# Designing an antibody Fv against flagellar protein FliT

The target is flagellar protein FliT from an unclassified Nitrospira: MIGVIADGEIRRDELERLTVSARDAAEQGRWDLVDECYRLRDIAMQGASIPRQDAERMLSSDRQVQERALVAKAAVAELLRESQAVRLRLSRLRHGAGTMGTIDRKA

The starting heavy (HC) and light (LC) variable domains, each numbered sequentially, are: VH: DVQLQESGPSLVKPSQTLSLTCSVTGDSITNDFWSWIRKFPGNRLEYMGFVDPHGFTVYNPSLKSRISITRDTSKNQYYLDLNSVTTEDTATYYCANRLGDYWGQGTLVTVSA VL: DIVLTQSPATLSVTPGNSVSLSCRASQSVSNYLHWYQQKSHESPRLLIKYATKLESGIPSRFSGSGSGTDFTLSINSVETEDFGMYFCQQIYGFILTFGGGTKLEIK

The predicted pose of the binder on its target:
Amino acid sequence: MIGVIADGEIRRDELERLTVSARDAAEQGRWDLVDECYRLRDIAMQGASIPRQDAERMLSSDRQVQERALVAKAAVAELLRESQAVRLRLSRLRHGAGTMGTIDRKA
Amino acid sequence: DVQLQESGPSLVKPSQTLSLTCSVTGDSITNDFWSWIRKFPGNRLEYMGFVDPHGFTVYNPSLKSRISITRDTSKNQYYLDLNSVTTEDTATYYCANRLGDYWGQGTLVTVSA
Amino acid sequence: DIVLTQSPATLSVTPGNSVSLSCRASQSVSNYLHWYQQKSHESPRLLIKYATKLESGIPSRFSGSGSGTDFTLSINSVETEDFGMYFCQQIYGFILTFGGGTKLEIK
Repeated sequence: MIGVIADGEIRRDELERLTVSARDAAEQGRWDLVDECYRLRDIAMQGASIPRQDAERMLSSDRQVQERALVAKAAVAELLRESQAVRLRLSRLRHGAGTMGTIDRKA
Repeated sequence: DVQLQESGPSLVKPSQTLSLTCSVTGDSITNDFWSWIRKFPGNRLEYMGFVDPHGFTVYNPSLKSRISITRDTSKNQYYLDLNSVTTEDTATYYCANRLGDYWGQGTLVTVSA
Repeated sequence: DIVLTQSPATLSVTPGNSVSLSCRASQSVSNYLHWYQQKSHESPRLLIKYATKLESGIPSRFSGSGSGTDFTLSINSVETEDFGMYFCQQIYGFILTFGGGTKLEIK
């Protein structure tokens, strides 16, 4: 196999396996592996004809991954808000009134 | 605290099969993509292939007819078999996860009559 | 086949000075480019992920830049422990490829 996969050399079950692997990685919180699975799937799909039913199952699985990503992002955002509140309290103890910093970061 | 360790013979005769084991501790091999990489004399690195979390394998086309990567999830090990070796297969062999966070120490395999 | 060309092949530097190492890809790999350090008798050590992201535990004097086909690893104020081989690696395709390496040596 080469770095670019030709049309027709990837079976439908391989696309499904990458889709399931992405979902499993999301359940583990391994977002680097989710990106890896989807990138490999995108490469495997280049030029391929995908039956509607397969595409619908893949999209349904992808929505589950998106939902898990949103939950994980919300949890990180809550931790960041708590950290900012602690920093604000420490600033008030030192200086009376503090300035709150904002951090925007993908988890 | 994931650790990888290669094991296997250091000397293999031409035309034989080179067989290596990667033992993984600190995580299940079902939780990542696991690779074999080799480094030739002269510092050239070659990616040999990987096994995915479900046991599916992808091989470098240059090795496709000769390479097999397998695993045993109960032992948390994965394996390299390279058939019909020649002296050009002399290299240091590494196991690693695909994203490159974890590498074994490497094991030098010499192919010599 | 995605070919990575590293230059220079050897780079001599006095400790304390800064250097830049180049990696060029034969086709776009977006930001899917990693940098490794490998010292004698050691395994590769991941320095930079996804072109620009410093790996945990790597000194901040290391940085990466670029996208697409043209990538740079920069080392500010080279230290004696930094001498050794440096490899770029694309992780875009199914089969990963490595550059030929740059040897960083004391001047």

All structures and outcomes here are computed rather than measured, so real binding may differ.

## The HC loops and their LC neighbors

How does binding shift, if at all, with HC F56L and LC Y92S? In the starting design, our first reference, HC F56 rests against target E14, and LC Y92 makes a backbone hydrogen bond to target R39.

Predicted binding hardly shifts, so the reference stays. Leucine touches target E14 and R17, and serine keeps the hydrogen bond, presumably because a backbone bond needs no ring.

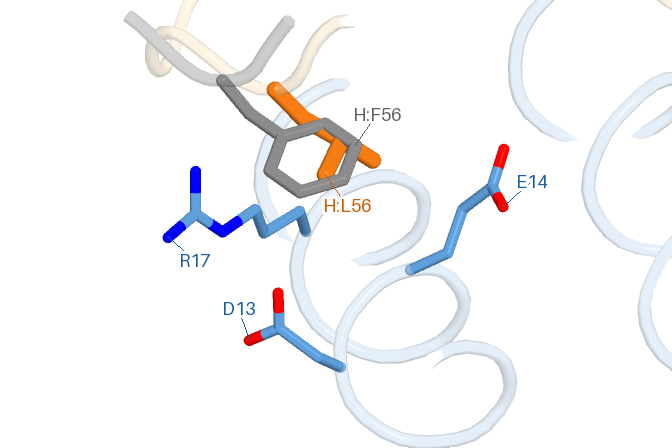
HC F56L near target D13, E14 and R17, with the old side chain gray, the new one orange and target residues blue. These views use one predicted model apiece and draw its polar contacts as dashes; only those that persist from model to model count as bonds in the text.

What happens with HC N31Y and HC D32L? The asparagine touches target Q28, while the aspartate forms a salt bridge with target R30 and leans on target L33.

Modelled binding weakens, and we drop the pair. Tyrosine reaches target Q28 and R30, and leucine still meets L33, but these contacts probably cannot replace the salt bridge.

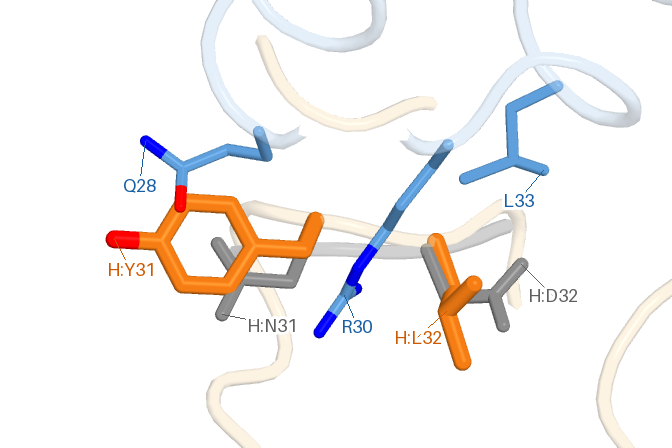
HC N31Y and HC D32L beside target Q28, R30 and L33.

Should we keep or cut HC F33E with LC F94I? HC F33 lies against target L33, C37 and L40, and LC F94 against target I5, L40 and I43.

Cut: predicted binding is far worse, and the mutant cannot be placed reliably. Burying a charge among nonpolar residues is a plausible cause.

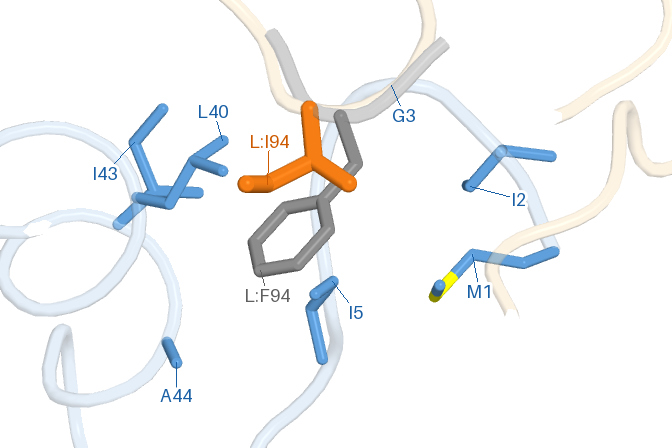
LC F94I laid onto the reference pose, near target I5, L40 and I43.

True or false: HC F56N with HC R98H binds about as well as the reference? HC F56 touches target E14, while HC R98 forms a salt bridge with target E36, contacts L40 and sits near the like-charged R39.

False: it is predicted to bind far worse, with no dependable structure. Histidine is shorter than arginine and mostly neutral, so it may not sustain the bridge.

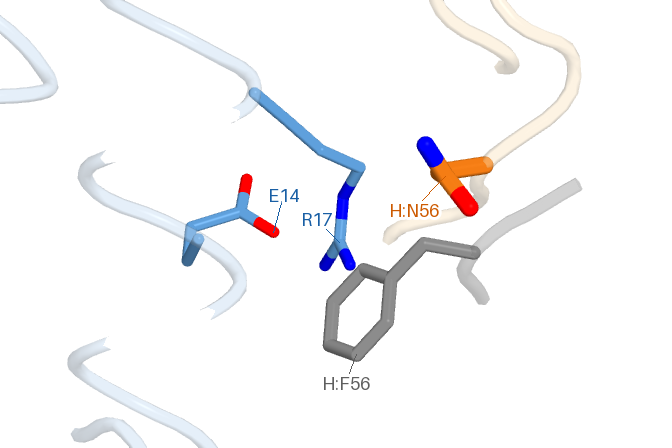
HC F56N with target E14 and R17.

Does binding shift when HC F56N comes with LC Y92N instead? These replace the ring beside target E14 and the tyrosine whose backbone bonds to target R39.

Computed binding stays about level, and the reference stands. The pose moves, with HC N56 meeting target R17 and LC N92 only grazing target R39 and I43. Since HC F56N is tolerated here, HC R98H looks responsible for the previous loss.

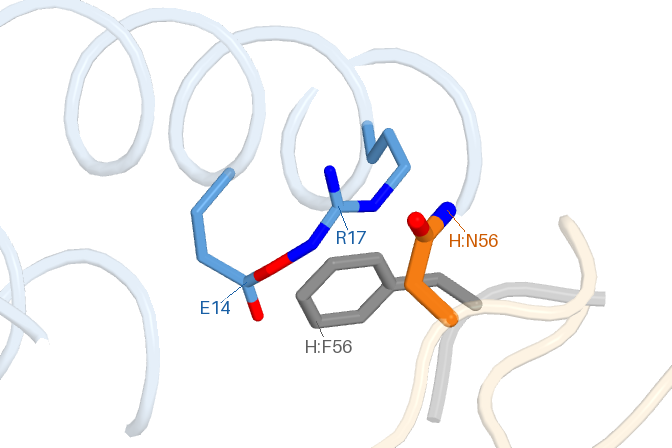
HC F56N alongside target E14 and R17.

## The LC loops and HC CDR3

What comes of LC Y32F plus LC F94I? The tyrosine hydrogen-bonds to target D35 and contacts R39, and the phenylalanine covers target I5, L40 and I43.

Very little changes in predicted binding, so neither is adopted. LC F32 retains only target R39, and LC I94 meets target I10 and I43. The bond to D35 seems dispensable, and the earlier loss with LC F94I now points toward HC F33E.

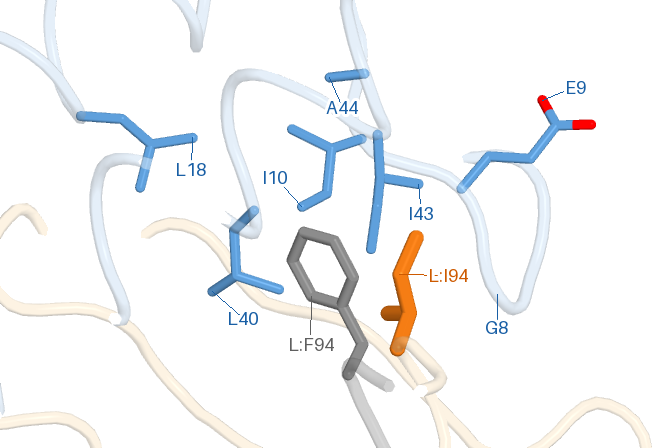
LC F94I among target I10, L18, L40 and I43.

Is HC L99H with LC G93P worth keeping? The leucine nestles against target D32, L33 and E36, while the glycine skims target R39, L40 and I43.

No: expected binding falls sharply, and the docking is uncertain. A polar ring may fit the leucine's site poorly, or proline may distort the LC loop.

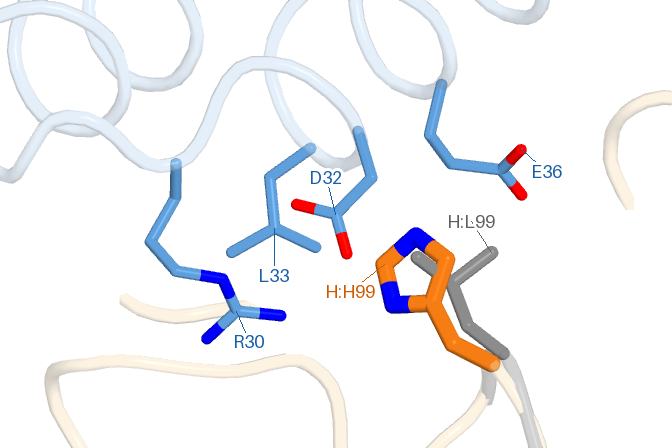
HC L99H overlaid on the reference pose, with target R30, D32, L33 and E36.

Is it true that HC Y59R with HC L99F matches the reference? HC Y59 has no consistent target contact, and HC L99 sits against target D32, L33 and E36.

No, this mutant is predicted to bind worse. The pose shifts, arginine just brushes target G3, and phenylalanine misses target D32. HC H54 also loses its hydrogen bond to target S21, so the bulkier ring may be displacing the binder.

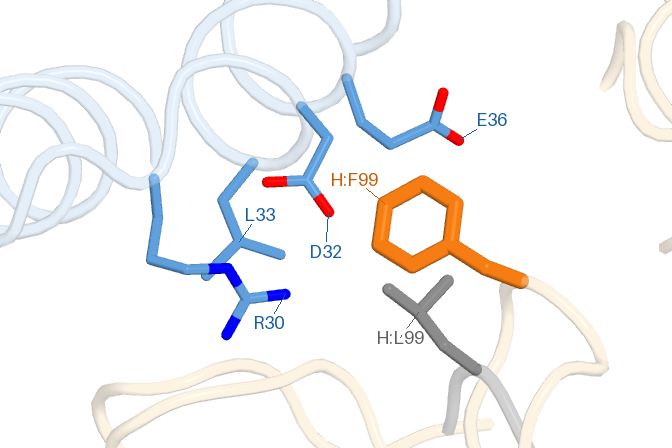
HC L99F beside target R30, D32, L33 and E36.

Which way, if any, does binding move with HC R98L and LC F94I? The arginine pairs with target E36, and the phenylalanine contacts target I5, L40 and I43.

It moves far downward in the prediction, leaving no trustworthy pose. LC F94I has been tolerated before, so the missing positive charge is the likelier cause.

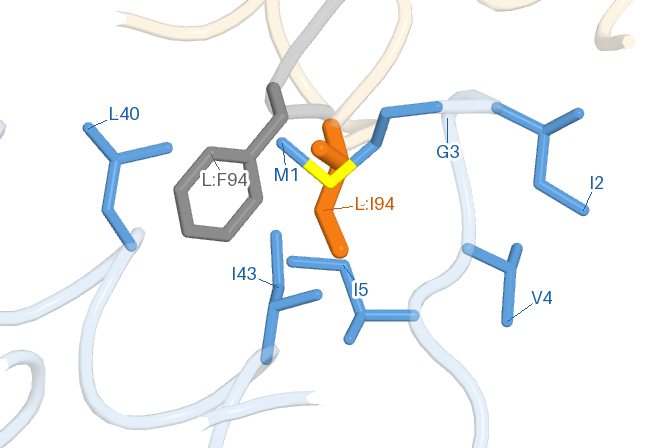
LC F94I placed on the reference pose, near target I5, L40 and I43.

What if we go with LC I91G and LC G93N? The isoleucine makes a backbone hydrogen bond to target R39, and the glycine lightly touches target R39, L40 and I43.

Predicted binding improves, and this mutant becomes the reference. LC G91 keeps the backbone bond, while LC N93 only skims the target. Some contacts elsewhere disappear, including the bond from LC Y32 to target D35. The contacts do not explain the gain, and neither mutation can be credited alone.

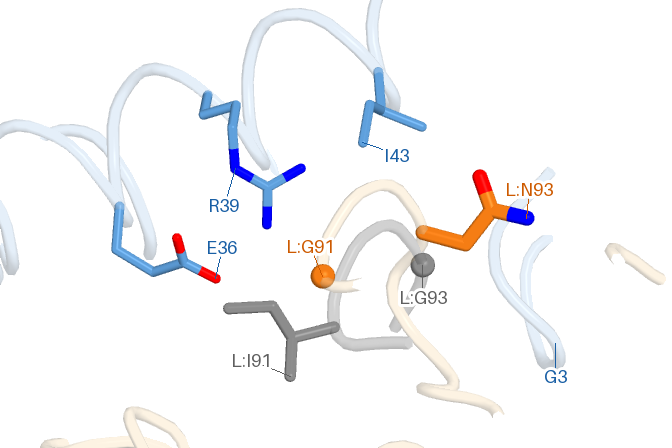
LC I91G and LC G93N with target G3, E36, R39 and I43.

## HC CDR2 and the surrounding loops

What is the call on HC F56Y with HC R98I: keep, cut or indifferent? HC F56 now touches target E14 and R17, and HC R98 still bridges to target E36.

Cut: modelled binding is much weaker, and no convincing arrangement emerges. The added hydroxyl could matter, but losing the arginine is the common thread with earlier large drops.

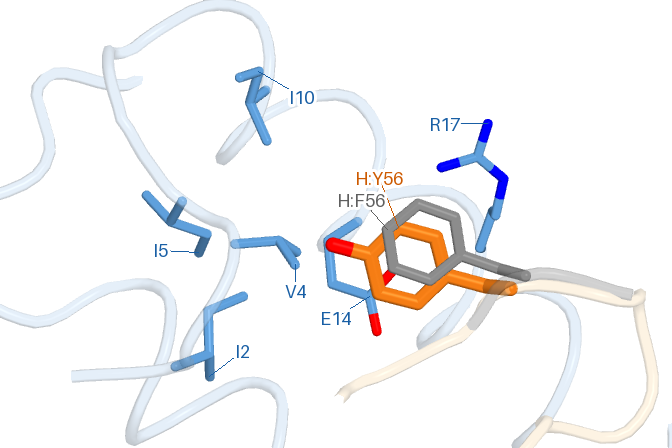
HC F56Y superimposed on the reference pose, near target I10, E14 and R17.

True or false: HC D27T with HC F56N binds about like the reference? The aspartate just reaches target R30, and the ring lies against target E14 and R17.

True, according to the prediction, so the reference is unchanged. Threonine makes no steady contact, while asparagine hydrogen-bonds to target R17, perhaps compensating for the missing ring.

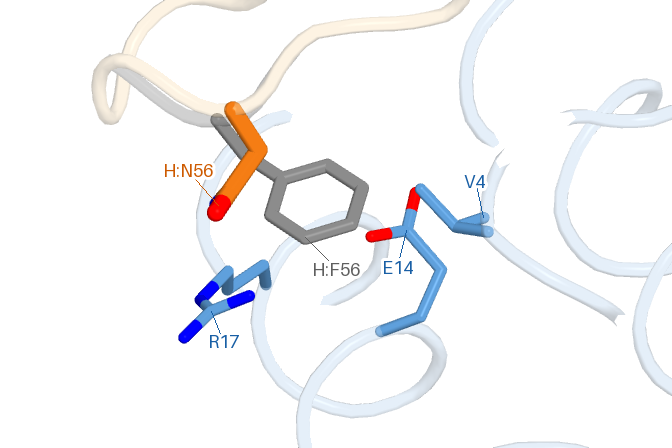
HC F56N near target V4, E14 and R17.

How does binding respond to HC D52W and LC Y32V? The aspartate has only glancing contact with target R17, and the tyrosine rests on target R39.

Computed binding drops steeply, and the pose is too uncertain to read. Tryptophan may crowd the interface, or valine may be too short to support R39.

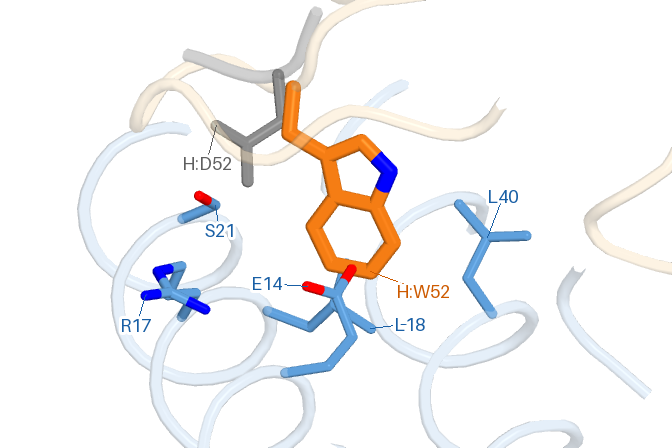
HC D52W laid onto the reference pose, among target E14, R17, L18 and S21.

What happens with HC P53F and LC F94Y? The proline scarcely reaches target S21, and the phenylalanine sits on target L40 and I43.

Binding is predicted to improve, and both mutations join the reference. HC F53 spreads across target S21, D24, A25, L33 and C37. LC Y94 retains the old packing and adds hydrogen bonds to target E14 and the backbone of L40. One ring seems to cover unused surface while the other finds polar partners, and either could contribute.

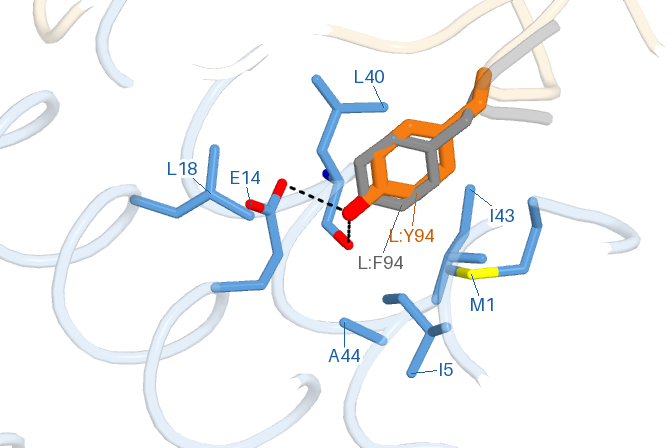
LC F94Y with target E14, L18, L40 and I43.

Do we keep or cut HC F53I with LC Y32F? HC F53 covers that patch around target A25, and LC Y32 contacts target R39.

Cut: expected binding worsens. Isoleucine only grazes the patch, and HC H54 loses its bond to target S21. LC F32 still meets target R39 and has been tolerated before, so losing the HC ring probably matters more.

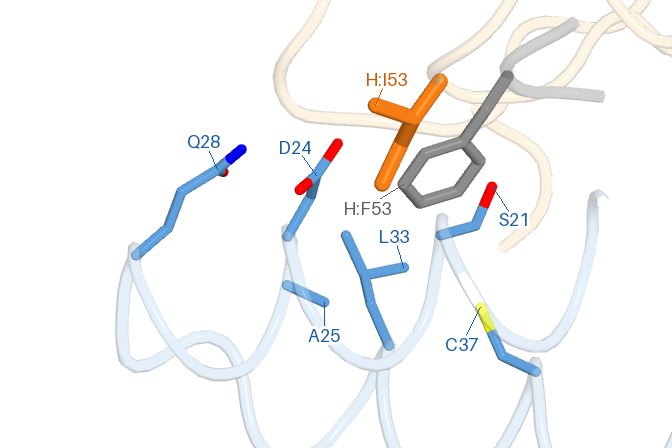
HC F53I facing target S21, D24, A25, L33 and C37.

Is it fair to say that HC F33Y with HC L99I equals the reference? The phenylalanine contacts target L18, L33, C37 and L40, and the leucine contacts target D32, L33 and E36.

No, predicted binding is worse. Tyrosine loses target L18, isoleucine loses target D32, and the backbone bond from LC G91 to target R39 disappears. Shape seems to matter at one or both positions.

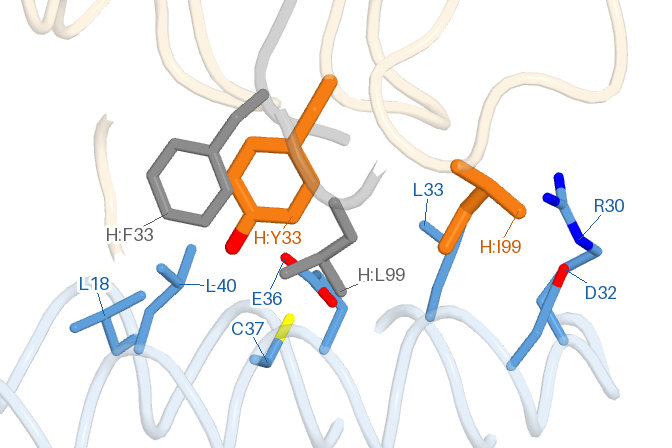
HC F33Y and HC L99I among target L18, D32, L33, E36, C37 and L40.

Where does binding go with HC F53H and HC D101N? The phenylalanine spans target S21, D24, A25, L33 and C37, while the aspartate sits near the like-charged target D32.

Modelled binding goes down, and the reference stays. Histidine bonds to the backbone of target S21 but gives up D24 and C37, and HC F33 loses target L18 and L40. Asparagine removes the like-charge pairing, but any benefit is apparently outweighed by poorer packing.

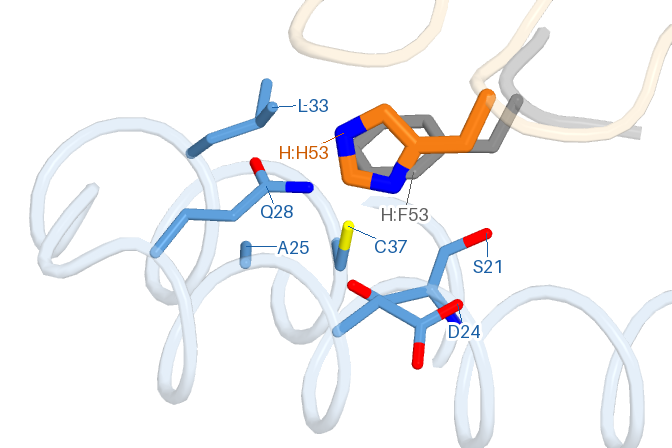
HC F53H beside target S21, D24, A25, L33 and C37.

## The whole interface

The best design carries HC P53F with LC I91G, G93N and F94Y. It is predicted to bind far better than the start, with moderate confidence in its interface.

Its sequence is: VH: DVQLQESGPSLVKPSQTLSLTCSVTGDSITNDFWSWIRKFPGNRLEYMGFVDFHGFTVYNPSLKSRISITRDTSKNQYYLDLNSVTTEDTATYYCANRLGDYWGQGTLVTVSA VL: DIVLTQSPATLSVTPGNSVSLSCRASQSVSNYLHWYQQKSHESPRLLIKYATKLESGIPSRFSGSGSGTDFTLSINSVETEDFGMYFCQQGYNYILTFGGGTKLEIK

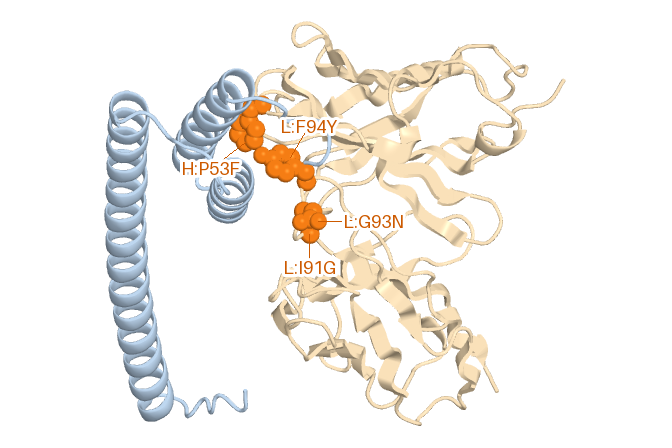
The final complex, with the target pale blue, the binder pale orange and side chains that differ from the start as orange spheres.

The predictions favor aromatic rings on FliT's helical surface: HC F33 against target L18, L33, C37 and L40, HC F53 over the patch around target A25, and LC Y94 on target L40 and I43, within hydrogen-bonding reach of E14. They also favor leucine at HC 99 and salt bridges from HC R98 to target E36 and from HC D32 to target R30.

Near target R39, they favor a ring at LC 32 and the LC G91 and N93 combination. LC 92 and HC 56 tolerate smaller or more polar side chains.

Because the mutations come in pairs, these assignments remain inferences. Still, the predictions argue against removing either salt bridge, putting a charge at HC 33, shrinking HC F53 or reshaping HC L99.